Substitutions in a nanobody against a LexA DNA-binding domain protein

The starting design is a nanobody of 116 residues, and the model cannot place it on its target with any confidence. That target is a LexA repressor DNA-binding domain-containing protein from Bacillales. Nothing here has been tested at the bench: the structures and all effects on binding are computed.

The target sequence: MLTRRQREVLDAIITFTQENNYPPTVREIGSMIGSKSPSTVQDLLKKLKRKGFVTWEPKIPRTIRIIKRIERRVKHGTRGKEPDYRVC

The starting nanobody: EVQLVESGGGLVQAGGSLGLSCSASGLTIGVSNMGWYRQAPGKQREFVARIGPFGKTDYADTVKGRFTISRDNAKNTVYLQMNSLKPEDTAVYYCSSESFLRPDYWGQGTLVTVSS

Folding the sequences together gives this model.
């Protein structure tokens, strides 16, 4: 189960990559999720990695990649609840 | 709980200006495409404006050059500045949020009435 902040980080990676065709840096993720602390973002990324959602090459920027398939929630089911997403 | 709350609606004369805001809670808008839609009585909800997480904007043809969408991620708020208003702009305006992992969210709407 992802926490709210872990989900925001993962959403930032997906959204950035879709808009730019390359993965974000830690600082870019922080900017998107409203965190001024790179260590906070790094801790969230480590938890996502432990849960098998992402991986990266240490000390090499722009190498974060998503390793679990995630499908977007269907729009018509929206009622302000947590998203109903699928992990494969 | 995610909430989008619109404000700034009201009655305005044709040719006038009005600024709307949409405050988000339970959602960090920095990861979201934010937008404004409107619905006039008896009509379908229609797209007005959208602003992406990186500032890319898109507008309906009927509002281009008159409306400006902006976002302030630090205040978790999106804005719609409406200039040169016409009676045809009369509608309930809804703030929207779209991101990959979260459902689409809608505000309750704010009424804008443009009188001749």
């Amino acid at each position: 189960m992802l926490t709210r902040r872990q989900r925001e980080v993962l959403d930032a990676i997906i959204t950035f990559t879709q808009e730019n065709n390359y993965p974000p840096t830690v600082r870019e993720i922080g900017s998107m999720i409203g965190s001024k602390s790179p260590s906070t973002v790094q801790d969230l990324l480590k938890k996502l990695k432990r849960k098998g959602f992402v991986t990266w090459e240490p000390k090499i920027p722009r190498t974060i990649r998503i390793i679990k398939r995630i499908e977007r929630r269907v729009k018509h089911g929206t009622r302000g609840k947590e998203p109903d997403y699928r992990v494969c | 709980e995610v909430q989008l709350v619109e404000s700034g609606g009201g009655l305005v004369q044709a040719g006038g200006s009005l600024g709307l805001s949409c405050s988000a809670s339970g959602l960090t808008i920095g990861v979201s495409n934010m937008g404004w839609y409107r619905q006039a009585p008896g009509k379908q909800r229609e797209f007005v404006a959208r602003i992406g997480p990186f500032g890319k904007t898109d507008y309906a043809d009927t509002v281009k050059g008159r409306f400006t969408i902006s976002r302030d991620n630090a205040k978790n708020t999106v804005y719609l500045q409406m200039n040169s208003l016409k009676p045809e702009d009369t509608a309930v305006y809804y703030c929207s949020s779209e991101s990959f992992l979260r459902p689409d969210y809608w505000g309750q709407g704010t009424l804008v009435t443009v009188s001749s």

Residues are numbered sequentially along each chain, not by an antibody scheme. Every substitution is in the nanobody, and each design is built on and compared with the current lead, the best design so far.

The first design carries R102F, in CDR3, and ranks far higher than the start. The nanobody now has a defined pose, with F102 resting against the target's helical residues R4, R7 and E8. An aromatic ring can lie along the aliphatic stems of these charged side chains, whereas an arginine would plausibly be repelled by R4 and R7. R102F is carried forward as the current lead.

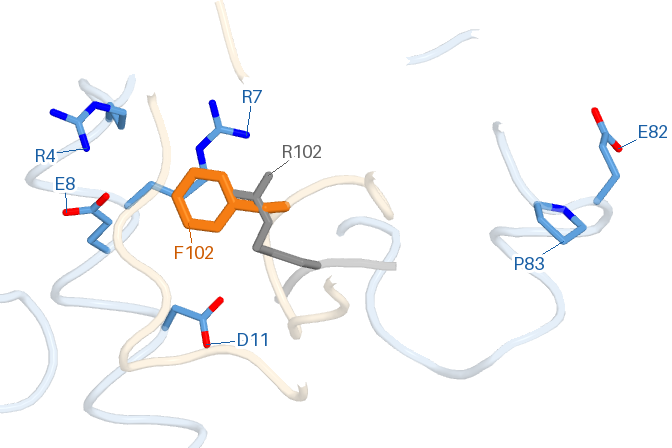
R102F near target R4, R7 and E8, with the old side chain gray, the new one orange and target residues blue. Each close-up shows one of several predicted models, with close polar atoms joined by dashes; the description keeps to bonds found in a majority of the models.

Next door, L101H is predicted to weaken binding sharply. The leucine packs against target R7, L10, D11 and I14, and its backbone hydrogen bonds to D11. Histidine adds hydrogen bonds, including to D11 and the backbone of I70, but loses I14. The pose shifts, and the nanobody's F100 gives up its backbone bond to D11. The new polar contacts seem a poor trade for leucine's fit.

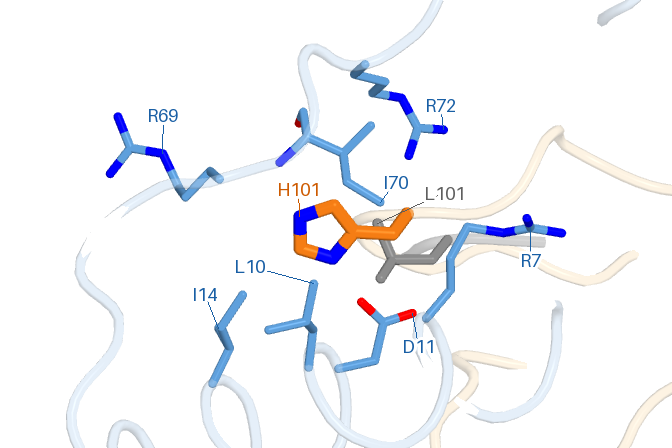
L101H with target R7, L10, D11, I14 and I70.

With F102I, predicted affinity falls steeply. The isoleucine ends up against target R72 and P83, away from the helix that held the ring. In this altered pose the nanobody's V31 and P53 gain contacts, but S99 loses its hydrogen bond to D11 and L101 lets go of R7. Being hydrophobic is apparently not enough at 102, where the broad, flat ring may be what counts.

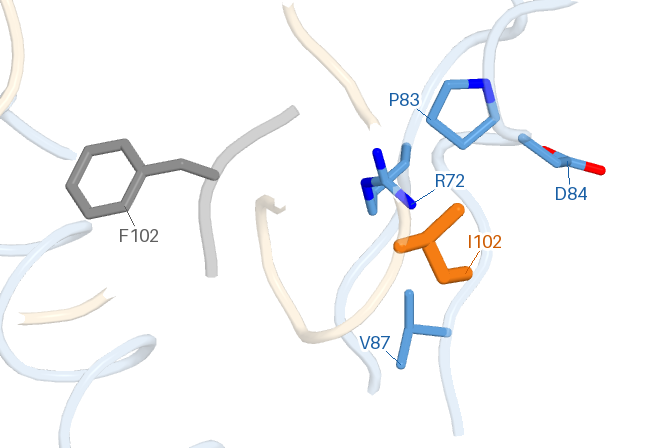
F102I with target R72 and P83, the old binder laid onto the new pose.

L101I ranks far below the current lead. Isoleucine keeps the packing on target R7, L10, D11 and I14 and the backbone bond to D11, and even reaches Y85, so the contacts do not explain the drop. One possibility is that a side chain branching right next to the backbone suits this loop less well.

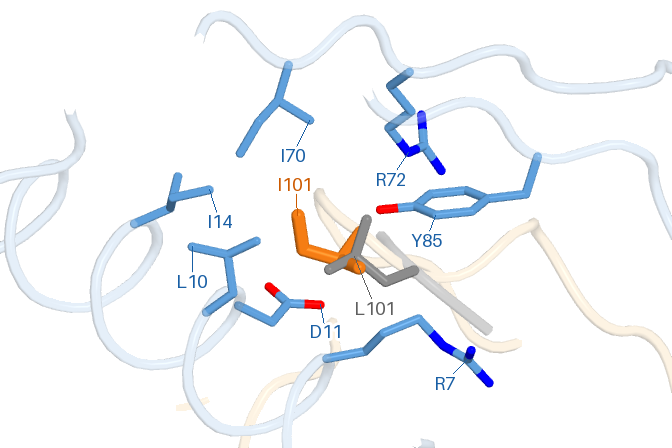
L101I with target R7, L10, D11, I14 and Y85.

The pair D58L/L101H also ranks much lower. Position 58, in CDR2, has no consistent contact with the target as either aspartate or leucine. H101 again hydrogen bonds to target D11 and trades I14 for I70, while the pose moves and the nanobody's F100 loses its bond to D11. This resembles L101H alone, with no sign of a rescue by D58L.

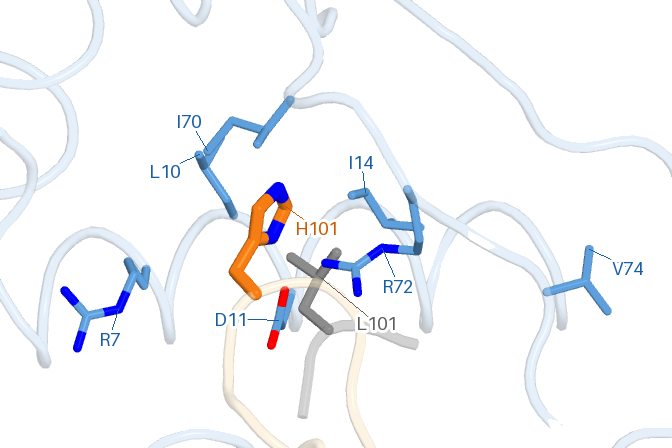
L101H in the D58L/L101H design, with target R7, L10, D11, I14 and I70.

For N33Y/L101H, the model predicts much weaker binding. In CDR1, N33 has no lasting hold on the target, and the longer tyrosine reaches far enough to hydrogen bond with E19. The histidine, however, brings the same shifted pose and the same lost contacts with target I14 and between F100 and D11. Since L101H is costly by itself, this design says little about the tyrosine.

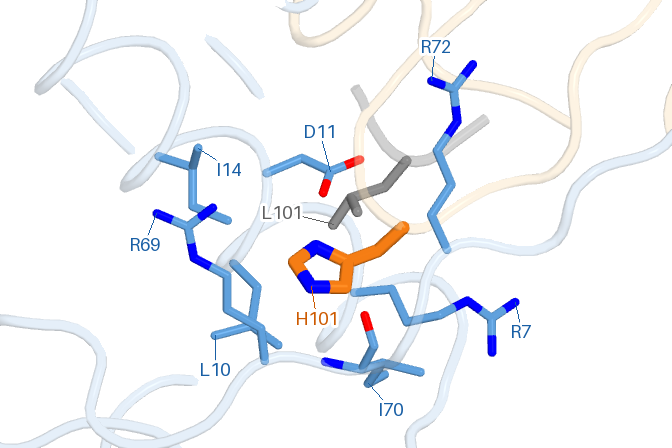
L101H in the N33Y/L101H design, with target R7, L10, D11, I14 and I70.

F54L, in CDR2, lowers predicted affinity. The phenylalanine covers target T15, F16, E19 and M32, a largely nonpolar patch with an acidic edge. Leucine keeps most of this but no longer touches T15, and a new backbone hydrogen bond from the nanobody's F100 to target R72 does not make up the difference. The patch probably fits phenylalanine's shape more closely.

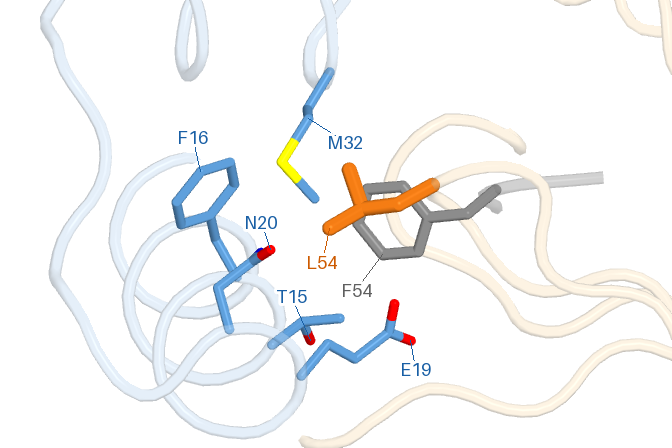
F54L with target T15, F16, E19 and M32.

L27F/G30D, both in CDR1, ranks far lower. In the current lead, L27 makes no regular contact and G30 only grazes target M32. After the change the model cannot settle on a pose, so there are no new contacts to read. A bulkier residue at 27 or the loss of a flexible glycine could reshape the loop, but the two effects cannot be separated.

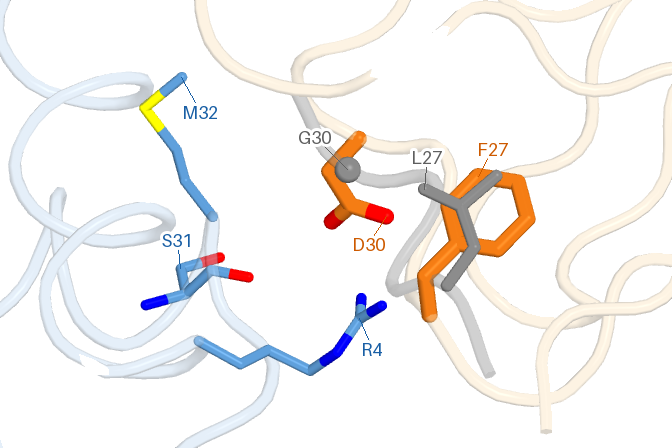
L27F/G30D with target R4, S31 and M32.

Combining L101I/Y105L is predicted to weaken binding greatly. I101 again keeps leucine's contacts and adds target Y85. Further along CDR3, L105 touches target T78, where the tyrosine had no stable partner, and the shifted pose gives the nanobody's T28 a backbone bond to E8. L101I alone already brings a large drop, so the effect of Y105L is unclear.

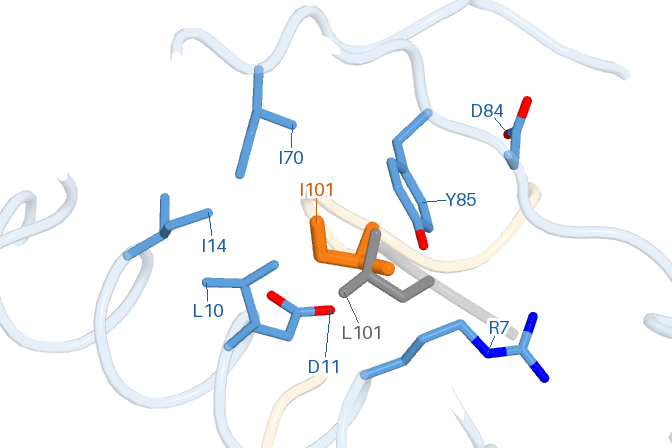
L101I in the L101I/Y105L design, with target R7, L10, D11, I14 and Y85.

Predicted affinity falls a long way with G30P/F54Q, and the pose becomes uncertain. Proline stiffens CDR1 where glycine just brushed target M32, and glutamine puts a polar amide in place of the ring on T15, F16, E19 and M32. Either could be responsible, although F54L has already shown that position 54 is sensitive.

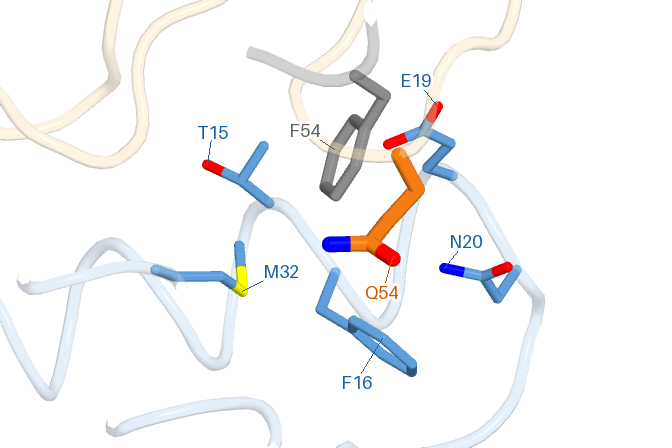
F54Q in the G30P/F54Q design, with target T15, F16, E19 and M32.

T28S leaves the ranking essentially unchanged. This CDR1 threonine hydrogen bonds to target E8 and packs on I33. Serine keeps both partners, now holding E8 through a backbone bond. Elsewhere the nanobody's L27 picks up E8 while S99 loses its bond to D11. Threonine's methyl group looks dispensable, but with no gain the current lead keeps T28.

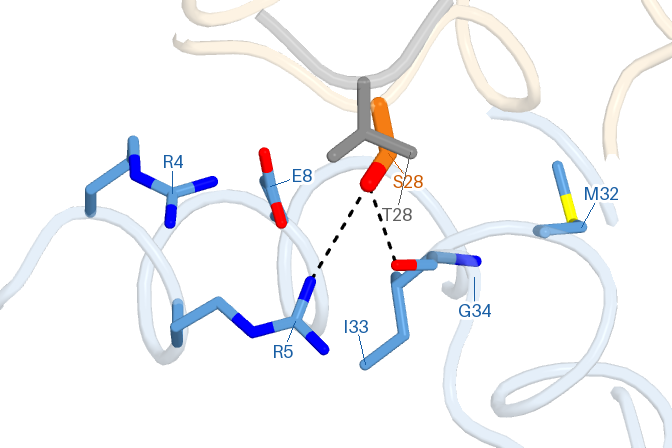
T28S with target E8 and I33.

L101T ranks lower than the current lead. Threonine hydrogen bonds to target D11 and the backbone of R7 and touches I70, but it gives up leucine's packing on R7, L10 and I14, and the pose shifts. The drop is smaller than with isoleucine, so hydrophobicity alone cannot be the rule. Taken together with histidine, these results suggest that leucine's particular shape matters.

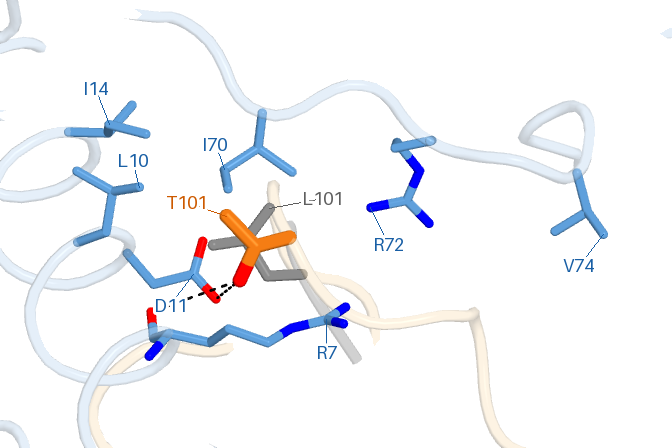
L101T with target R7, L10, D11, I14 and I70.

N33Y/E98D is predicted to strengthen binding. Neither original residue has a dependable contact. Y33 now hydrogen bonds to target E19 and packs on E19, Y85 and R86. In CDR3, D98 forms salt bridges with target K75, R79 and R86, a hydrogen bond to Y85 and a backbone bond to R86. The charge at 98 is unchanged, so the shorter side chain may simply place it better among these basic loop residues.

The pose shifts too. The nanobody's Y37 hydrogen bonds to target E82 and its R50 forms a salt bridge there, while F54 leaves T15 and S99 loses its bond to D11. Neither substitution is tested alone, so the credit belongs to the pair. Both join R102F in the new current lead.

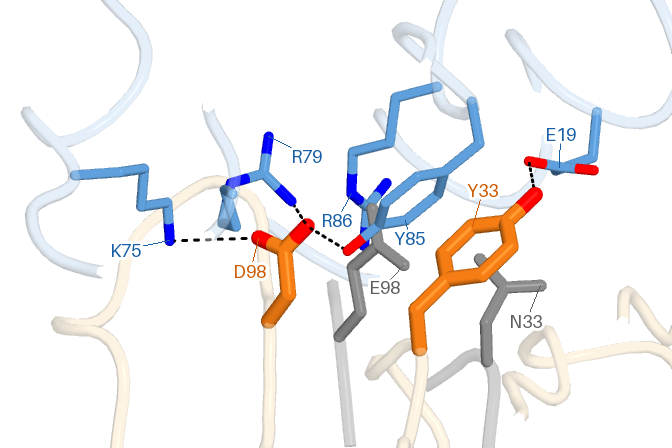
N33Y/E98D with target E19, K75, R79, Y85 and R86.

S32I, in CDR1, sends predicted affinity sharply down. The serine makes only glancing contact with target R86, yet with isoleucine the model finds no reliable pose. That faint contact does not account for the loss. A larger, branched side chain might crowd the interface or disturb the loop that presents Y33.

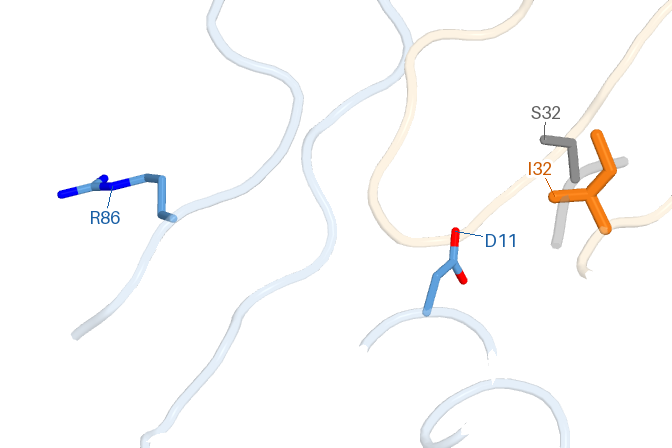
S32I with target D11 and R86.

D98G ranks far lower. Glycine removes the carboxylate that pairs with target K75, R79 and R86, and the nanobody can no longer be placed with confidence. This supports a central role for the aspartate in this pose, though glycine may also make CDR3 too flexible.

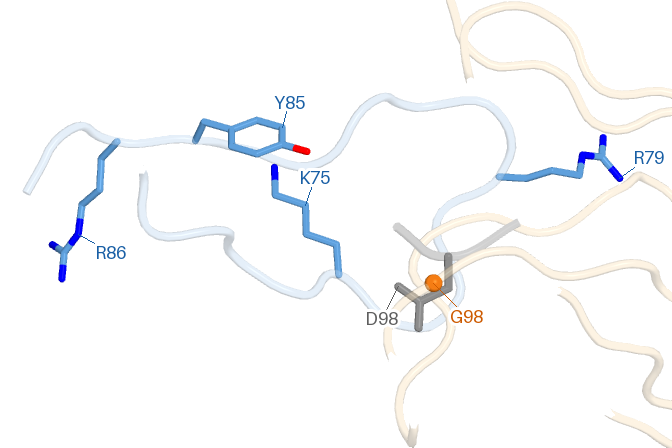
D98G with target K75, R79, Y85 and R86.

Much weaker binding is also predicted for F54A/D98G. Alanine strips away the ring that covers target F16, E19 and M32, glycine again removes the acidic side chain, and no clear pose emerges. D98G does as much alone, so the cost of F54A cannot be judged.

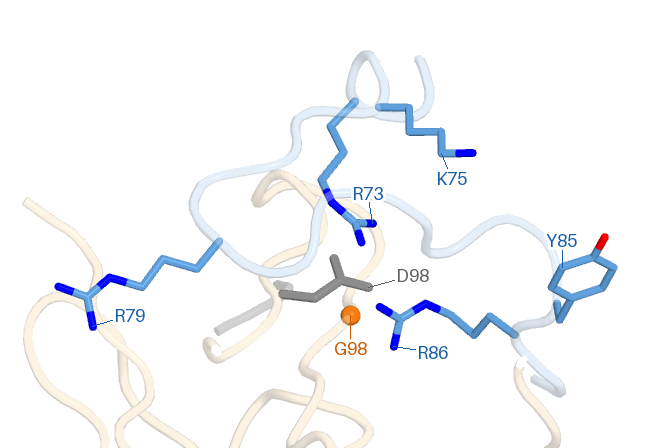
D98G in the F54A/D98G design, with target K75, R79, Y85 and R86.

F54Y ranks well below the current lead, a large drop. Tyrosine packs on target F16, E19 and M32 just as phenylalanine does, but contacts disappear elsewhere: the nanobody's T28 loses its hydrogen bond to E8, and both R50 and D98 lose their hold on Y85. The local packing offers no explanation. Perhaps the added hydroxyl fits poorly and nudges the rest of the interface.

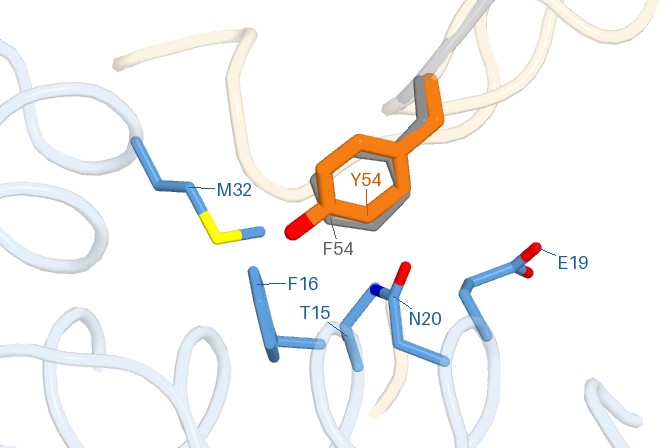
F54Y with target F16, E19 and M32.

The best design overall is N33Y/E98D/R102F. It ranks far higher than the start and has a confidently predicted interface.

Its sequence: EVQLVESGGGLVQAGGSLGLSCSASGLTIGVSYMGWYRQAPGKQREFVARIGPFGKTDYADTVKGRFTISRDNAKNTVYLQMNSLKPEDTAVYYCSSDSFLFPDYWGQGTLVTVSS

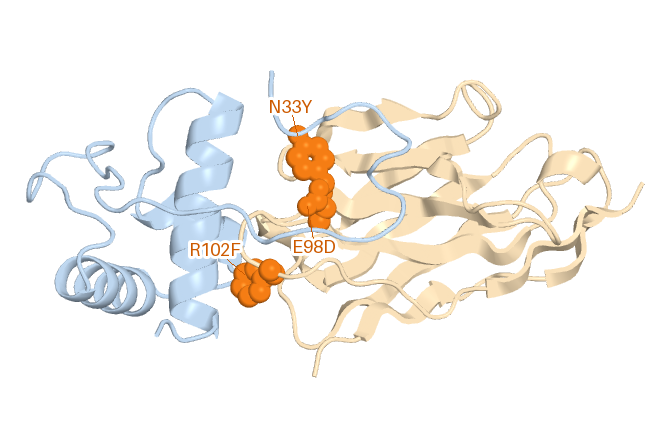
The whole final complex, with the target pale blue, the nanobody pale orange and side chains that differ from the start as orange spheres.

The predictions favor a binder that grips both the target's helical face and its charged C-terminal loop. CDR3 carries much of the helical side, with phenylalanine at 102 against target R7 and E8, leucine at 101 against R7, L10, D11 and I14, and F100 bridging I14 and the loop around R72. Nearby, the patch formed by target F16, E19 and M32 prefers phenylalanine at 54, and E8 accepts either threonine or serine at 28.

On the loop, the predictions favor complementary charge. Aspartate at 98 meets target K75, R79 and R86, the nanobody's D104 also pairs with K75, and its R50 and Y37 hold target E82. Tyrosine at 33, favored together with D98, links target E19 to Y85 and R86.

The changes to avoid, on these predictions, are arginine or isoleucine at 102; histidine, isoleucine or threonine at 101; leucine or tyrosine at 54; glycine at 98; and isoleucine at 32. Both designs that replace G30 lose their pose, though each carries another substitution. At 54, 101 and 102, even close chemical relatives rank lower, which suggests that this target rewards exact shape more than extra contacts.